# A nanobody against bleomycin resistance protein, swap by swap

Our target was bleomycin resistance protein: MSTHRNLTDQTIPILPSRSIAQTLAFYRRLGFEGDAHPHDAGYAIVRRGDVELHFFAHPDLDPAACYAGCYLRVGDVDGIYAAMQVAALPQRGIPRIDPVRDKPWGMREFAIVDESGNLLRIGQVTADD

The starting nanobody, numbered sequentially like the target, was: AVQLQASGGGFVQPGGSLRLSCAASGFTFSIYLMGWFRQAPGKEREFVSAIFVKRDKIYYADSVKGRFTISRDNSKNTVYLQMNSLRAEDTATYYCAAIEYDDDDDDDDNWFTYWGQGTQVTVSS

Every structure and binding effect described here was predicted by computation, and none was measured.

## W111M+F112P

Under W111M+F112P, interaction with the target was predicted to be strongly disfavoured. In the nanobody's CDR3, W111 had rested against target Q91 and P99, its backbone hydrogen-bonding to Q91, while F112 only grazed Q91. The variant could not be placed reliably. Losing the ring or constraining the backbone with proline could each have been responsible. The starting design stayed the parent, our running best.

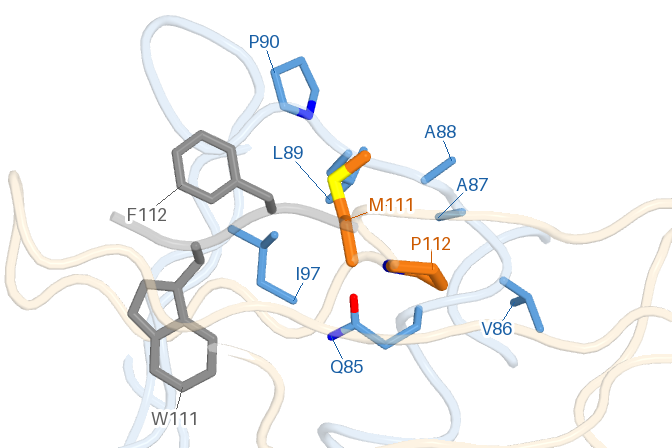
W111M+F112P laid onto the parent's pose, with old side chains gray, new ones orange and target residues, including Q85, P90 and I97, blue. These views use one predicted model apiece and draw its polar contacts as dashes; a bond that most other predictions lack is treated as absent in the text.

## L33I+D109R

In the L33I+D109R variant, predicted recognition of the target was far poorer. L33 in CDR1 had sat against target Y81 and A82, and D109 in CDR3 had formed a salt bridge with target R101. No dependable pose emerged. Isoleucine may have fitted the helix badly, or the new arginine may have repelled R101.

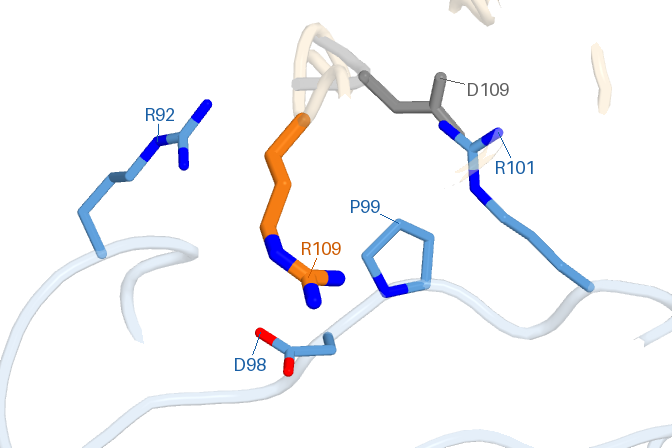
D109R beside target R92, D98, P99 and R101.

## W111H

Where W111H was made, modelled affinity was roughly preserved, and the parent stayed. Histidine still lay against target Q91 and P99. The backbone hydrogen bond to Q91 disappeared, while binder T113 gained a hydrogen bond to that same residue. A smaller aromatic ring apparently sufficed here.

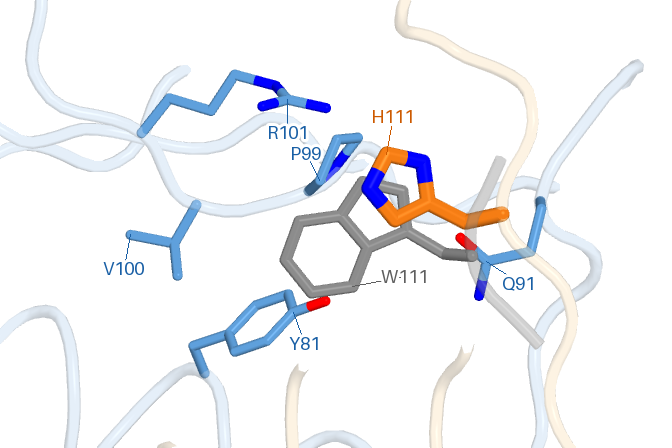
W111H among target Y81, Q91, P99 and R101.

## Y32E+Y101F

Under Y32E+Y101F, interaction was predicted to be favoured, and this variant became the parent. In CDR1, Y32 had leaned on target V100 and hydrogen-bonded to its backbone and to target R108. Glutamate traded all that for a salt bridge with R108.

In CDR3, Y101 had only brushed target R101, whereas phenylalanine settled against target P99 and R101. The charge pair and the better-seated ring were both plausible gains, but they arrived together, so we could credit neither alone.

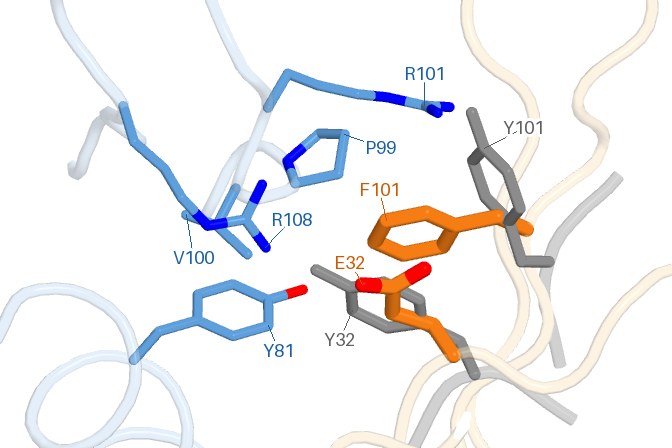
Y32E+Y101F with target P99, V100, R101 and R108.

## N110Y

In the N110Y variant, computed recognition was poorer than the new parent's. N110 in CDR3 had hydrogen-bonded to R92 in a target loop, and tyrosine simply lay against that arginine. The small polar side chain's bond seemed to be worth more than contact from a bulky ring.

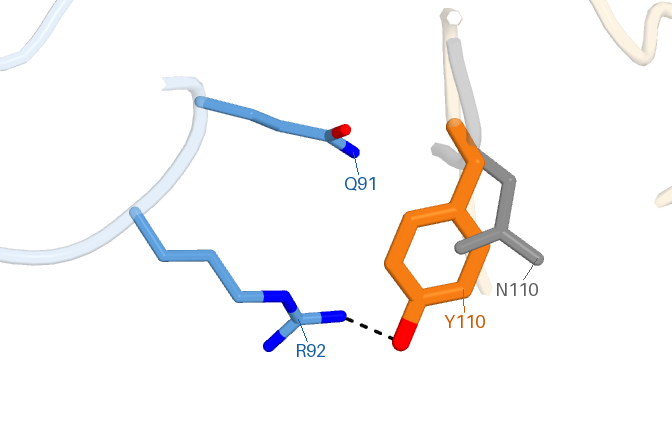
N110Y next to target Q91 and R92.

## F52L+D109A

Where F52L+D109A was made, predicted affinity fell steeply, and the model found no trustworthy placement. F52 in CDR2 had covered D78 and Y81 on the target helix, and leucine could not offer the same flat face. Alanine, meanwhile, could not keep binder D109's salt bridge to target R101. Either loss might have mattered.

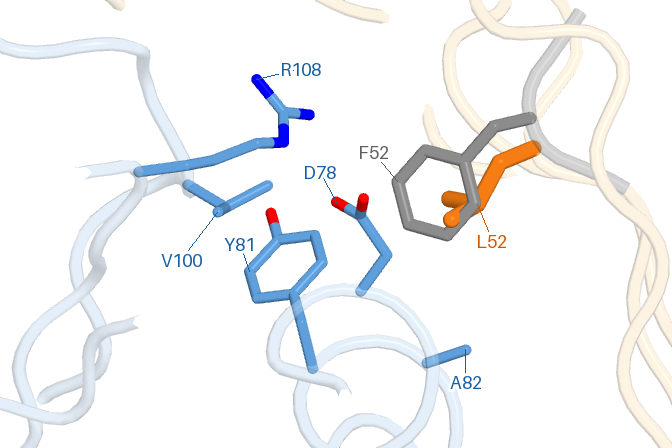
F52L facing target D78, Y81, A82 and V100.

## W111D

Under W111D, the modelled interaction was heavily disfavoured. In this parent, the tryptophan had touched target Q91, I97 and P99, and with aspartate there was no credible pose. This time a single swap was responsible. Set beside the tolerated histidine, it suggested that a short, charged side chain was a poor substitute for a ring on this partly nonpolar patch.

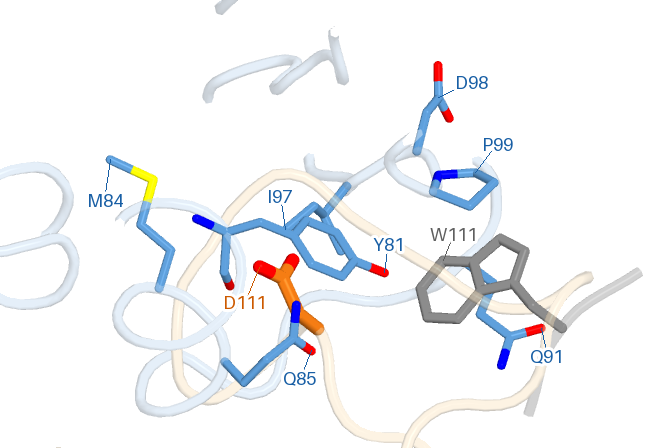
W111D laid onto the parent's pose, near target Y81, Q91, I97 and P99.

## Y59S+D109Q

In the Y59S+D109Q variant, predicted recognition was better, and both swaps were carried forward. Y59 in CDR2 had lain across target D76, D78 and G79. The smaller serine hydrogen-bonded to the backbone of G79, and binder K57 gained a salt bridge to D76, perhaps because it had more room.

In CDR3, Q109 gave up the salt bridge to target R101 and made a backbone hydrogen bond to target R92. We could not tell which swap helped, but that bridge was evidently dispensable in this setting.

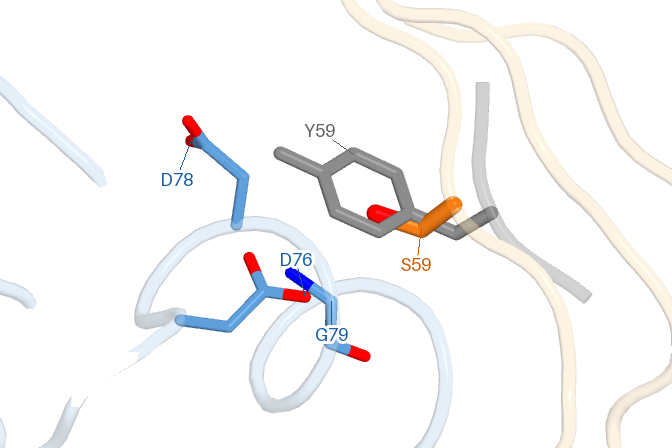
Y59S beside target D76, D78 and G79.

## W111Y

Where W111Y was made, computed affinity climbed, giving us a new parent. Tyrosine stayed against target Q91 and P99 and hydrogen-bonded to the backbone of target I97, a residue tryptophan had only rested on. The binder's backbone bonds from position 111 to target Q91 and from Q109 to target R92 were both lost. A likely reading was that tyrosine kept the useful ring and added a well-placed hydroxyl.

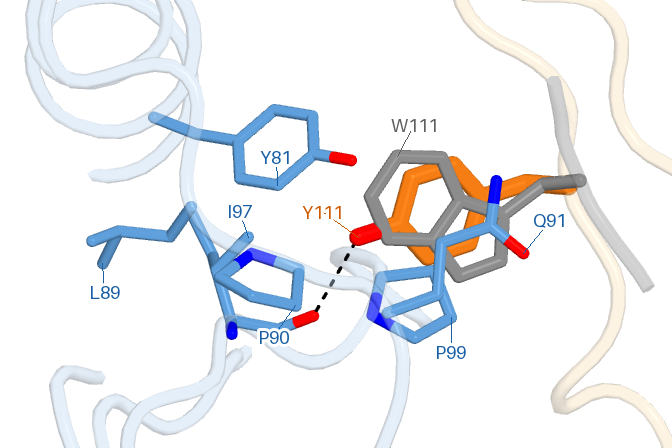
W111Y with target Y81, Q91, I97 and P99.

## N110Y+Y111D

Under N110Y+Y111D, interaction was expected to be far less favourable. Binder position 110 again lost its hydrogen bond to target R92. D111 gave up the ring contacts and the bond to target I97, bonding instead to target Y81, Q91 and R101.

Elsewhere, binder S59 and T113 gained hydrogen bonds, but the hold on the helix loosened: framework F37 left target Q85, and binder F52 and I99 left target Y81. The new polar contacts apparently did not repay these losses.

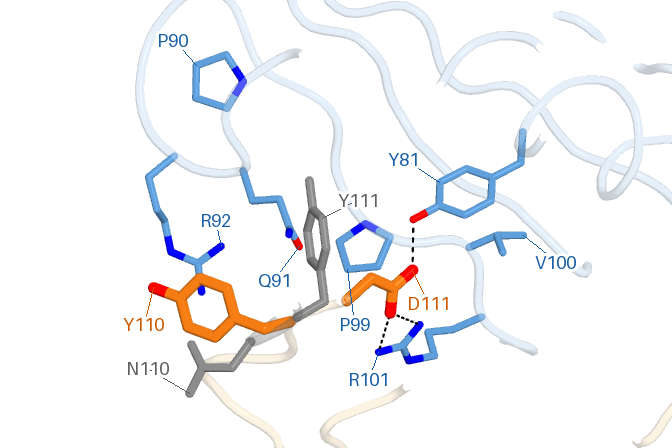
N110Y+Y111D among target Y81, Q91, R92, P99 and R101.

## S59Y+Y111D

In the S59Y+Y111D variant, modelled recognition was much poorer. In the parent, S59 by now only skimmed target D76 and G79. This variant restored bulk there while removing the binder ring that met target Q91 and P99. Its pose was too uncertain to interpret, although the earlier W111D result cast suspicion on the aspartate.

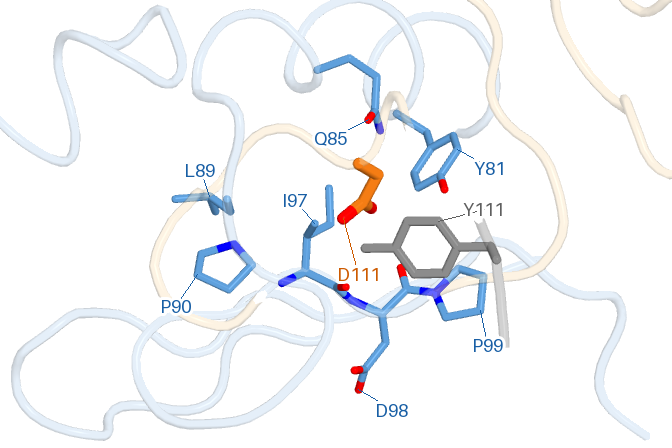
Y111D laid onto the parent's pose, near target Y81, I97 and P99.

## S59Y+F101V

Where S59Y+F101V was made, predicted affinity dropped sharply. Y59 returned to target D76, D78 and G79 and even hydrogen-bonded to D76, but binder K57 lost its salt bridge there. Valine scarcely reached target R101, where phenylalanine had covered both it and target P99.

Binder R55 also lost a salt bridge to target D102, while binder E32 gained one to target R101. Crowding in CDR2, lost packing in CDR3, or both could have explained the fall.

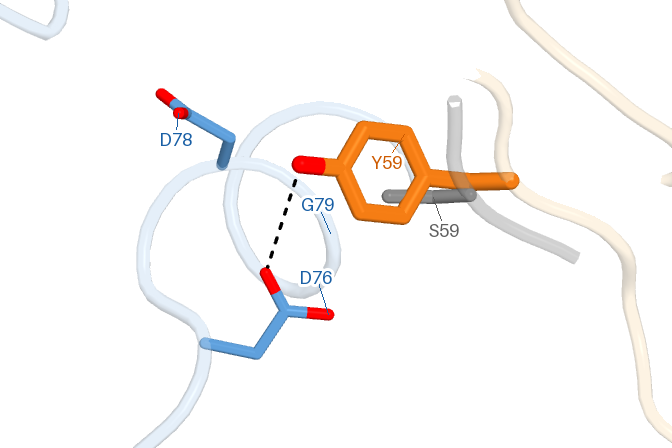
S59Y against target D76, D78 and G79.

## Y111D

Under Y111D alone, the computed interaction was strongly disfavoured. Aspartate looked well connected, with a hydrogen bond to target Y81, a backbone bond to Q91, contact with P99 and a salt bridge to R101. Binder S59 and T113 also gained hydrogen bonds to target D76 and Q85, respectively.

Yet the bond to target I97 was gone, and binder F37, F52 and I99 again lost contacts on the helix. So this swap was enough to do the damage without N110Y, possibly because satisfying the carboxylate shifted the nanobody off its hydrophobic seat.

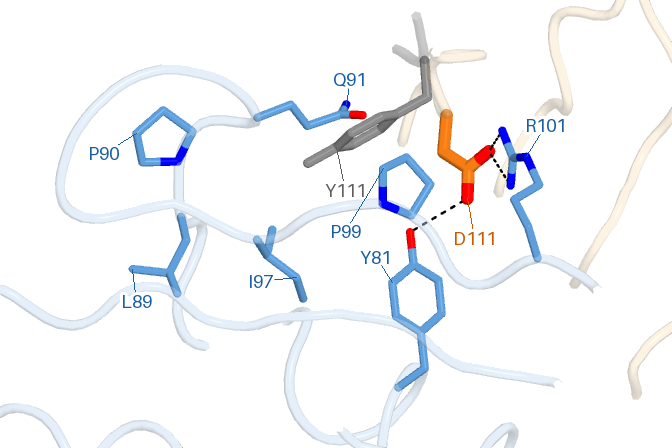
Y111D among target Y81, Q91, I97, P99 and R101.

## F52Y+Y111D

In the F52Y+Y111D variant, predicted recognition was far poorer. Y52 stayed against target D78 and Y81 and added a hydrogen bond to D78's backbone, though it no longer covered A82. D111 made the same contacts as it had alone, and binder E32 bridged to target R101. Binder I99 lost target Y81, and binder F101 lost target P99. F52Y did not rescue the aspartate, and its own effect remained unknown.

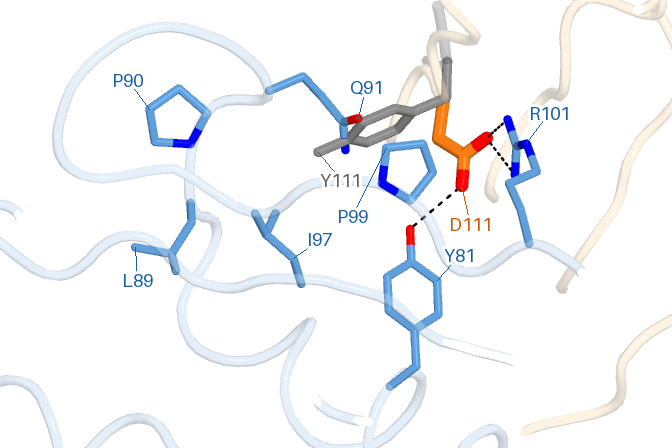
Y111D in the F52Y+Y111D variant, with target Y81, Q91, P99 and R101.

## R55D+N110Y

Where R55D+N110Y was made, modelled affinity fell a long way. R55 in CDR2 had formed salt bridges with target D78 and D102, despite lying close to the positive target R108. Aspartate removed that like-charge pairing but found no lasting partner, probably being too short and repelled by the nearby acids.

Y110 once more replaced the hydrogen bond to target R92 with simple contact, and binder F101 slipped off target P99. New links from binder E32 to target R101 and from binder S59 to target D76 did not compensate. Since N110Y had hurt on its own, the share due to R55D was uncertain.

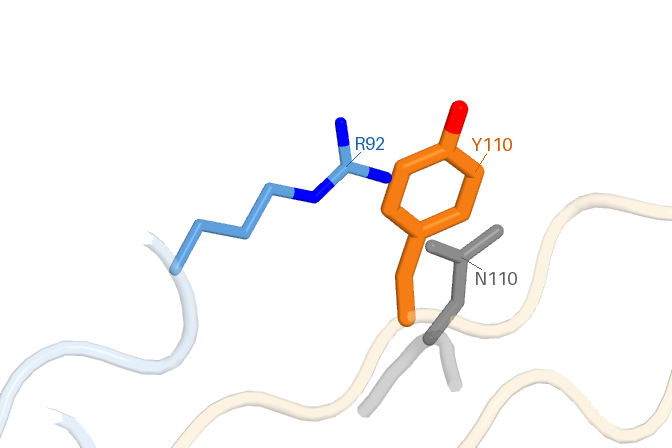
N110Y beside target R92.

## Y32E+Y59S+Y101F+D109Q+W111Y

The best design was the parent established by W111Y, carrying these five swaps. It was predicted to bind far better than the start, with moderate confidence in its modelled interface.

Its sequence was: AVQLQASGGGFVQPGGSLRLSCAASGFTFSIELMGWFRQAPGKEREFVSAIFVKRDKISYADSVKGRFTISRDNSKNTVYLQMNSLRAEDTATYYCAAIEFDDDDDDDQNYFTYWGQGTQVTVSS

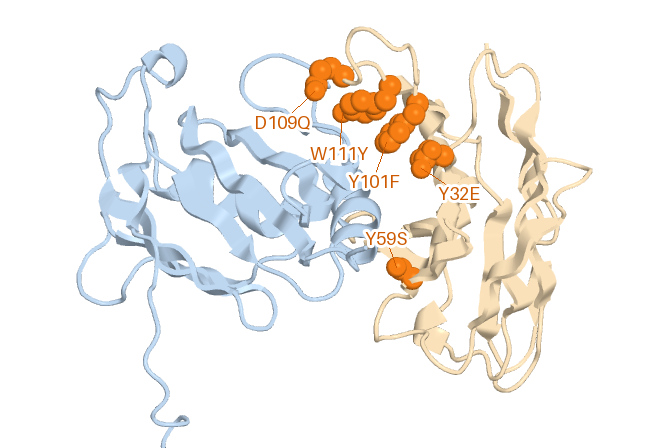
The whole final complex, with the target pale blue, the binder pale orange and side chains that differ from the start as orange spheres.

So what did this target want from a binder? The predictions favoured a hydrophobic face, made of binder L33, F37, F47, F52 and I99, against the target helix around Y81, A82 and Q85. Beside it, they favoured long positive side chains at binder 55 and 57, reaching target D76, D78 and D102. Glutamate at binder 32, serine at 59, phenylalanine at 101 and glutamine at 109 also belonged to the favoured design, though each entered as half of a pair.

Along the target's loops, the single swaps favoured a small hydrogen-bonding asparagine at binder 110 for target R92, and an aromatic ring at binder 111 for target Q91 and P99, with tyrosine the best of those tried. The predictions argued against aspartate at 111, tyrosine at 110 and, more tentatively, any gain in polar contacts that cost packing against the helix.